Design review of a nanobody against endoribonuclease YbeY

The starting design was a 122-residue nanobody that sat on endoribonuclease YbeY from the PVC group, or possibly one domain of it, using all three CDR loops and some framework. All structures and outcomes here are computer predictions, and none was measured.

Target: MKIQLHNPQTKHPLNLPAIQQLATWLGAHIQSLQQPWGEITLLLTDDSGITHYNQQYFAKNQPTDVISFRHDPIPGEPNQLTGDLIINIQRAHQEGTQRGDRDFELAFYIAHGFDHLNGATDETPQKRNAMHRREKKWLQQANELNLTTQLFQSEH

Starting binder: QVQLVESGGGLVQAGGSLRLSCAASGRTFSSTSSGWFRQAPGKERDIVAAIRSLSGRTYYADSVKGRFTISRDNAKNTVYLQMNSLKPEDTAVYYCNAEYYVGPGVGSEKSWGQGTQVTVSS

Here is the predicted structure of the unmutated complex.
Amino acid sequence: MKIQLHNPQTKHPLNLPAIQQLATWLGAHIQSLQQPWGEITLLLTDDSGITHYNQQYFAKNQPTDVISFRHDPIPGEPNQLTGDLIINIQRAHQEGTQRGDRDFELAFYIAHGFDHLNGATDETPQKRNAMHRREKKWLQQANELNLTTQLFQSEH
Amino acid sequence: QVQLVESGGGLVQAGGSLRLSCAASGRTFSSTSSGWFRQAPGKERDIVAAIRSLSGRTYYADSVKGRFTISRDNAKNTVYLQMNSLKPEDTAVYYCNAEYYVGPGVGSEKSWGQGTQVTVSS
């Protein structure tokens, strides 16, 4: 598995090595049962940027927290799962501040994105609750390894 | 309902060039992945090239590497295949496809064009 990080947003300084490490651990820990992971693009953006992608791909002119695209294998290439995660850093910072843990909120957005890439859906309350329980368990394990801390850089 | 329309095919001499276009109609939003496939007479449809919209990652079949280039214009929702140094074995009907996301956590759908003929003469 290869994580390609892109950070076009400038609203909140990020610890990109820490985010890379968390994303790599989550992908390896979750492991797709049907197909091994290939290349995953992680795009770190803000309200304006994610609204642009939400408009571009879903015709919705509003921000959201996470967008995930699972891609099927290309015929003739290795049978690997690839995909894209678009993460709203601005929203993670804002919601995480209200909940008392910005780093954990961002880690949750990333874990939620990987859960969707692995095939999970949340169109019913039961499915959404199942996703949240699974993701919370993963993040508790990541936190024991200090993978959910210092994702945002300290501000003076 | 999405319709994909290929254009730019035709007859060309070996060593020549063509540029194929794949335009989407009937949707106001972009595909997440696009590709070009070809089918020669009596053969199966084979992949030629593919491109991921967000990452820009490309794939090329070995038989076309260095000669063909896939590209995308997100503003026009159009995918191109620049075909250089054409050979008689490139003669085929060329099809584009595009992958569209139905919604968060639901997955994607693929749409196909009707094809455009490329004929490369000796």

Residues are numbered sequentially along each chain, with no antibody numbering scheme. The binder's CDR1 lay along the target helix bearing Gln56 and Tyr57. In CDR2, Leu54 packed among the target's Leu43, Tyr53, Asp84 and Ile86, while Arg52 and Tyr59, with framework Ile47, met the target loop running from His71 to Glu77. CDR3 placed Tyr101 against the target's Phe58 and Phe69. Each mutant was made from the best design so far, the current lead, and compared with it.

Mutant 1. Changing tyrosine 101 to arginine in CDR3 was predicted to diminish binding sharply. The tyrosine had packed on the target's Phe58 and Phe69 and hydrogen-bonded to its Arg70 backbone, whereas the mutant could not be placed reliably. A flexible, positive side chain probably suited this aromatic patch poorly. The starting design remained the lead.

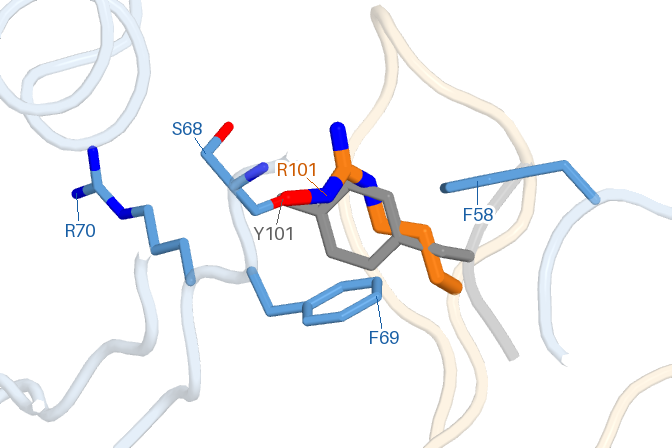
Tyrosine 101 to arginine near the target's Phe58, Ser68, Phe69 and Arg70, with the old side chain gray, the new one orange and target residues blue. Dashes in these pictures mark polar contacts in a single prediction; a bond that most other predictions lack is treated as absent in the text.

Mutant 2. Serine 33 to threonine, in CDR1, was predicted to boost binding. Both residues only grazed the target's His71, so the contacts did not explain the gain. Threonine keeps the hydroxyl and adds a branching methyl, which may have steadied the loop. This became the current lead.

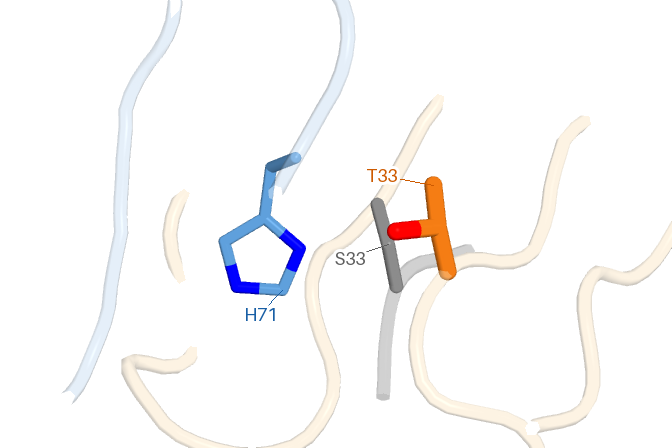
Serine 33 to threonine, with the target's His71.

Mutant 3. Serine 31 to alanine in CDR1 and arginine 57 to lysine in CDR2 were together predicted to boost binding. Position 31 brushed the target's Tyr57 before and after. The arginine's salt bridge to target Glu39 disappeared, and lysine found no consistent partner. Elsewhere, the binder's Phe37 gained packing on target Pro75 and its Leu54 traded target Asp84 for Tyr57 and Phe69, while its Tyr101 lost the hydrogen bond to the target's Arg70 backbone. Neither change could be credited alone, and both were carried forward.

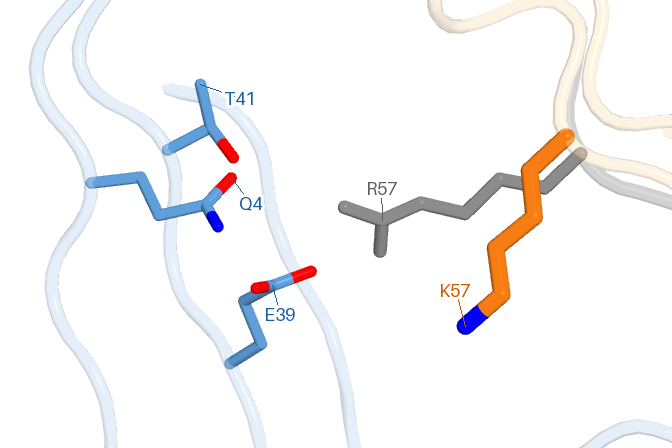
Arginine 57 to lysine, with the target's Gln4, Glu39 and Thr41.

Mutant 4. Predicted binding diminished when valine 106 was changed to threonine in CDR3. Valine had lightly touched the target's Arg70, while threonine skimmed its Thr121 and Glu123. The binder's Tyr101 regained its hydrogen bond to the Arg70 backbone but stopped packing on target Ser68, and its Phe37 left target Pro75. As the two side chains are similar in shape, the added polarity may have repositioned the loop. The change was dropped.

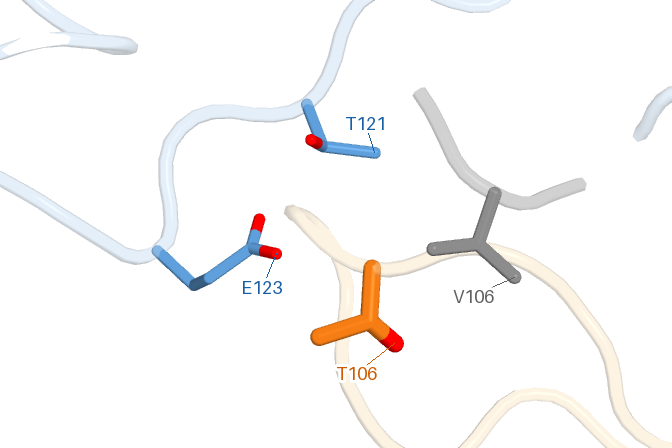
Valine 106 to threonine near the target's Thr121 and Glu123, with the old binder laid onto the new pose.

Mutant 5. Serine 108 to glycine, also in CDR3, was predicted to diminish binding greatly. A faint contact with the target's Arg70 gave way to an equally faint one with Asp72. Despite some new packing elsewhere, the binder's Tyr101 no longer packed on target Arg70, nor its Leu54 on target Tyr57 and Phe69. Glycine's backbone freedom may have loosened CDR3, and serine was kept.

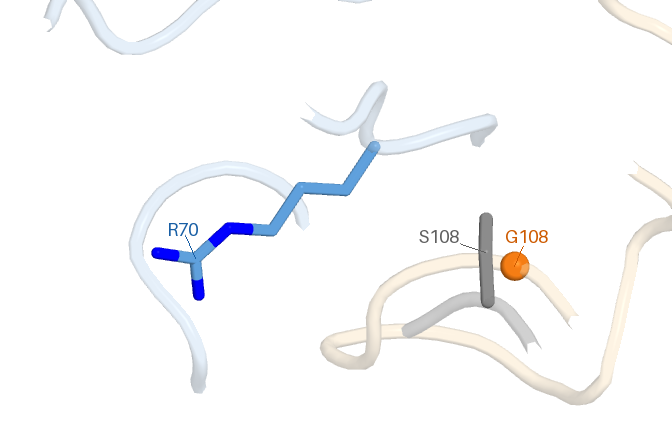
Serine 108 to glycine, with the target's Arg70.

Mutant 6. Serine 53 to arginine and leucine 54 to tyrosine, neighbors in CDR2, were jointly predicted to diminish binding severely. The serine had hydrogen-bonded to and packed on the target's Tyr57, and the leucine had rested on its Tyr53, Tyr57 and Phe69. No dependable pose emerged for the mutant. Two larger side chains probably crowded this spot, although their effects could not be separated here. Both were discarded.

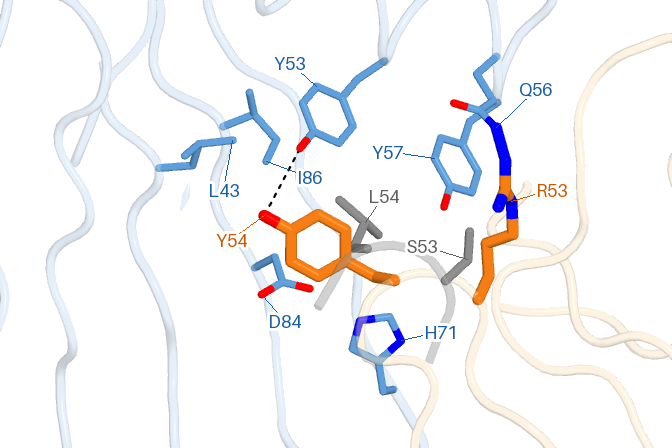
Serine 53 to arginine and leucine 54 to tyrosine, with the target's Leu43, Tyr53, Gln56, Tyr57, His71, Asp84 and Ile86.

Mutant 7. With glycine 107 changed to arginine in CDR3, binding was predicted to diminish markedly. Glycine had just reached the target's Arg70, but arginine made no lasting contact. The binder's Pro104 lost its backbone hydrogen bond to Arg70, and its Tyr101 lost packing on target Ser68 and Arg70. A long, charged side chain may have distorted the loop. The current lead stood.

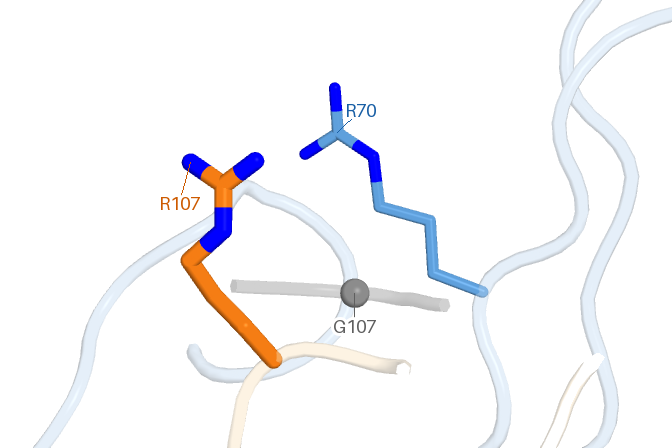
Glycine 107 to arginine, with the target's Arg70.

Mutant 8. Phenylalanine 29 to valine, in CDR1, was predicted to boost binding. The ring had packed only on the target's Tyr57, whereas valine reached Tyr57, Phe58 and Ala59. The binder's Ser30 also gained packing on target Gln56, and its Leu54 on target Asp84. A compact hydrophobic side chain apparently settled better against the end of this helix. The mutant took over as the current lead.

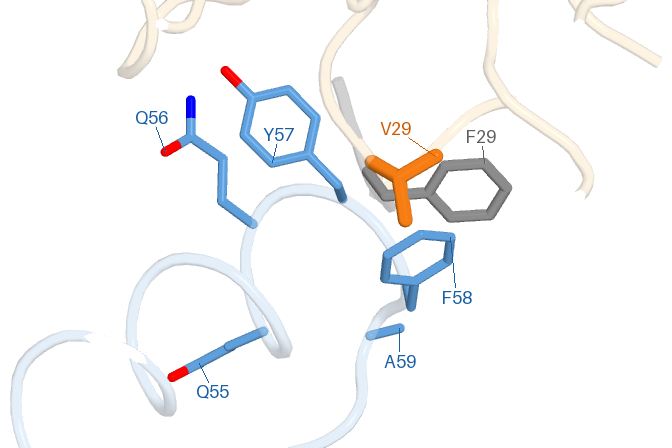
Phenylalanine 29 to valine, with the target's Gln55, Gln56, Tyr57, Phe58 and Ala59.

Mutant 9. Changing arginine 52 to valine in CDR2 was predicted to diminish binding steeply. Arginine had packed on the target's His71 and Ile74 and hydrogen-bonded to its Thr82 and the backbone of Asp72. Valine, short and without side-chain donors, hardly reached His71 and Ile74. A new salt bridge from the binder's Lys110 to target Asp72 evidently did not compensate, and arginine stayed.

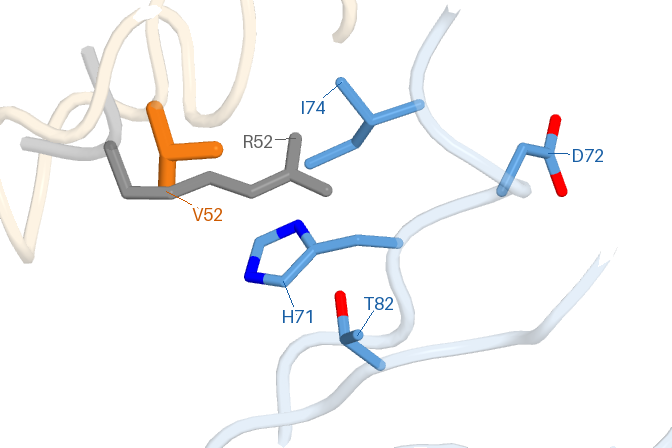
Arginine 52 to valine, with the target's His71, Asp72, Ile74 and Thr82.

Mutant 10. Glycine 107 to serine was predicted to diminish binding. Like arginine at this CDR3 position, serine lost the light touch on the target's Arg70, and the binder's Tyr101 again stopped packing on target Ser68 and Arg70. Since even a small, neutral side chain did this, the loop may need a backbone shape that glycine adopts most easily. Glycine was retained.

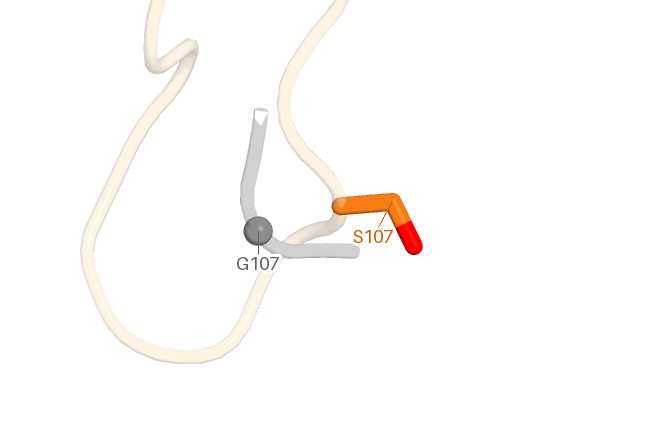
Glycine 107 to serine, with the old binder laid onto the new pose and no target residue near enough to draw.

Mutant 11. Binding was predicted to diminish with alanine 50 changed to valine in CDR2. Either residue packed on the target's Ile74, so the added bulk reached no new partner. Among other shifts, the binder's Tyr101 lost packing on target Ser68 and its Pro104 on target His116. Valine may have nudged the binder out of position, and it was not kept.

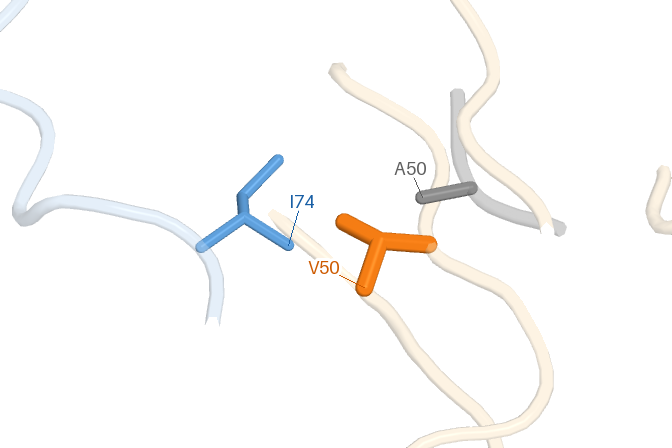
Alanine 50 to valine, with the target's Ile74.

Mutant 12. Proline 104 to glycine, in CDR3, was predicted to diminish binding substantially. Proline had packed on the target's His116 and Gly119 and made a backbone hydrogen bond to its Arg70, while glycine merely skirted Phe58 and Ser68. The binder's Tyr101 also lost packing on target Ser68 and Arg70. The proline ring probably supplied both contact surface and loop stiffness. The current lead was unchanged.

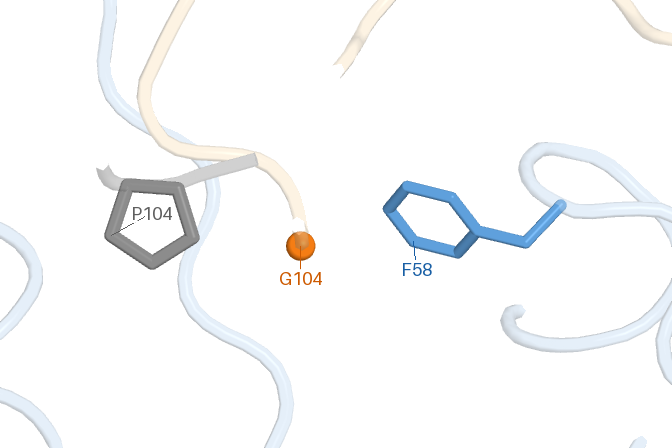
Proline 104 to glycine near the target's Phe58, with the old binder laid onto the new pose.

Mutant 13. Serine 55 to threonine, in CDR2, was predicted to boost binding. Serine had made no persistent contact, but threonine packed on Thr41 in a target strand, and the binder's neighboring Leu54 gained packing on target Ile86. The extra methyl probably filled a small gap while preserving the hydroxyl. This became the current lead.

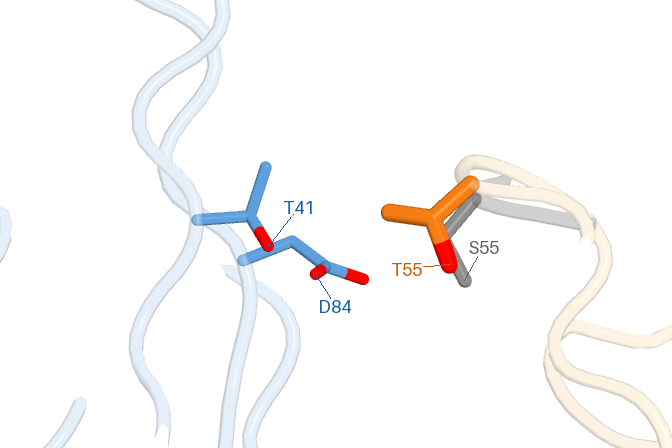
Serine 55 to threonine, with the target's Thr41 and Asp84.

Mutant 14. Arginine 52 to isoleucine in CDR2, combined with glycine 105 to methionine in CDR3, was predicted to diminish binding heavily. Isoleucine kept the packing on the target's His71 and Ile74 but lost the hydrogen bonds to Asp72 and Thr82. Methionine packed on target Val66 and His116, where glycine had only grazed Thr121. The pose shifted, taking the binder's Phe37 off target Pro75 and its Ala50 off target Ile74. Either change could have contributed, and neither was kept.

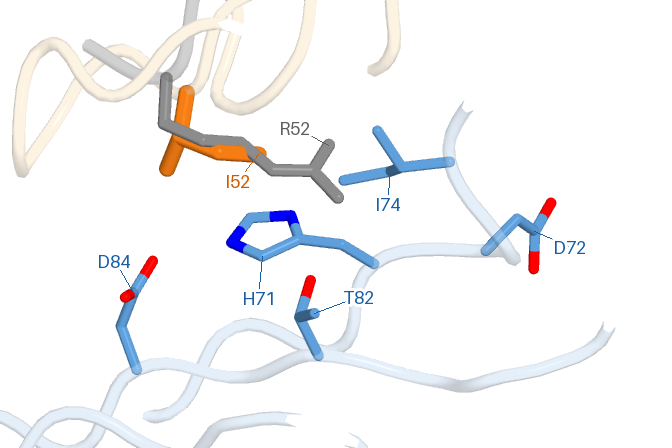
Arginine 52 to isoleucine, with the target's His71, Asp72, Ile74, Thr82 and Asp84.

Mutant 15. Leucine 54 to tyrosine, this time alone, was predicted to diminish binding drastically. Leucine had packed on the target's Tyr53, Asp84 and Ile86, with a backbone hydrogen bond to its Tyr57. As with mutant 6, the complex could not be modelled with confidence, suggesting that a rigid aromatic ring was too large for this pocket. Leucine remained.

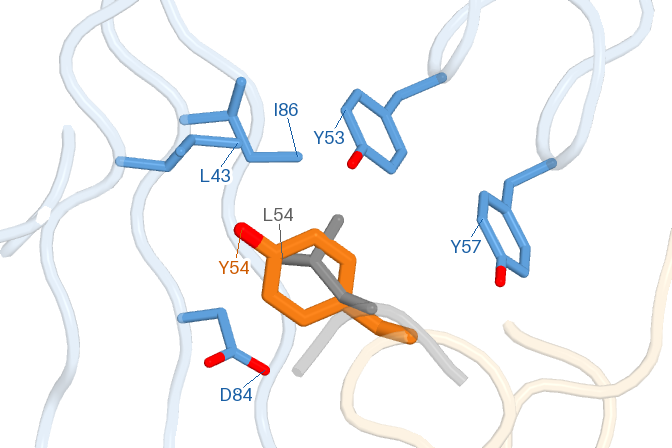
Leucine 54 to tyrosine, with the target's Leu43, Tyr53, Tyr57, Asp84 and Ile86.

Mutant 16. For arginine 52 to alanine, binding was predicted to diminish greatly. Alanine removed the side chain that had spanned the target's His71, Asp72, Ile74 and Thr82, and no reliable pose was found. Together with the valine and isoleucine mutants, this suggested that the site needed arginine's reach and hydrogen-bonding tip. The current lead held.

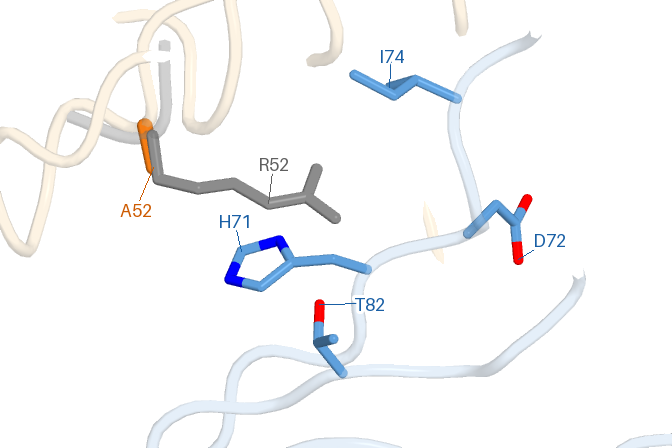
Arginine 52 to alanine, with the target's His71, Asp72, Ile74 and Thr82.

Mutant 17. Serine 30 to aspartate and threonine 32 to serine, both in CDR1, were predicted to diminish binding sharply. Aspartate preserved the hydrogen bonds to the target's Gln56 and the packing on Gln56 and Tyr57. Threonine had packed on target Tyr57 and Phe69, but its replacement scarcely met Tyr57. The binder's Tyr101 moved from target Ser68 and Arg70 toward Tyr57 and His71. The missing methyl was a plausible cause, though the new charge could not be excluded. Both changes were dropped.

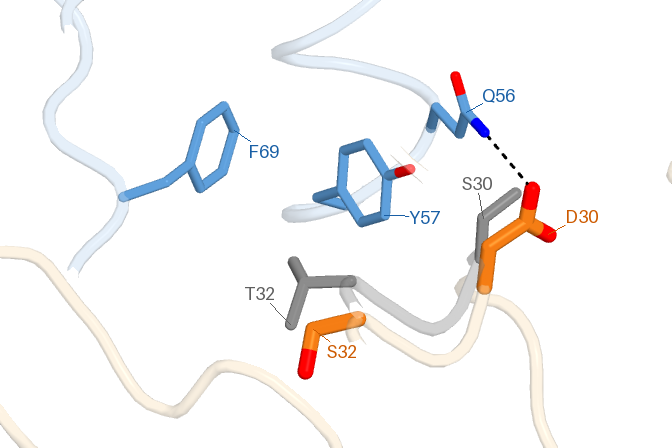
Serine 30 to aspartate and threonine 32 to serine, with the target's Gln56, Tyr57 and Phe69.

Mutant 13 was the best design overall, with a confidently modelled interface and predicted binding far above that of the start. It carried Val29, Ala31, Thr33, Thr55 and Lys57, and in its model that lysine did form a salt bridge with the target's Glu39.

Final binder: QVQLVESGGGLVQAGGSLRLSCAASGRTVSATTSGWFRQAPGKERDIVAAIRSLTGKTYYADSVKGRFTISRDNAKNTVYLQMNSLKPEDTAVYYCNAEYYVGPGVGSEKSWGQGTQVTVSS

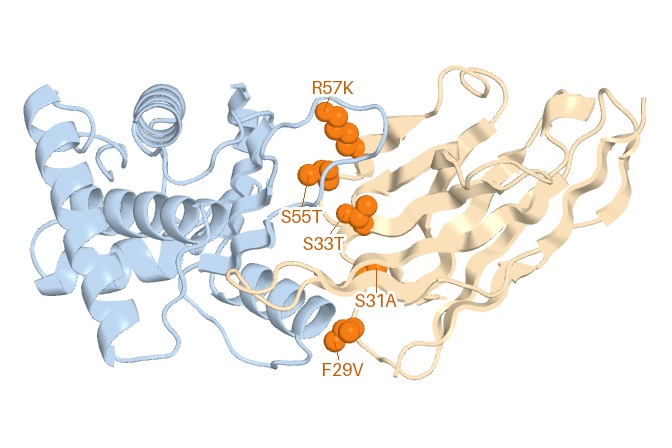
The whole final complex, with the target pale blue, the binder pale orange and side chains that differ from the start as orange spheres.

The predictions favored a binder anchored by Arg52, long and able to donate hydrogen bonds to the target's Asp72 backbone and Thr82; Leu54, aliphatic and sized for the pocket by target Tyr53 and Ile86; and Tyr101, aromatic against target Phe58 and Phe69. Tyr101's packing on target Ser68 and Arg70 tracked the outcomes better than its hydrogen bond to Arg70, which appeared in several losing mutants. Around these anchors, they favored compact side chains on the binder: valine at 29, alanine at 50 and threonine at 33 and 55, with Ser30, Thr32 and Ser53 retained against the target helix. They argued against shortening Arg52, putting a bulky ring at 54 or a positive charge at 101, and disturbing the binder's Pro104, Val106, Gly107 or Ser108, which seemed to hold CDR3 in shape even where they scarcely met the target.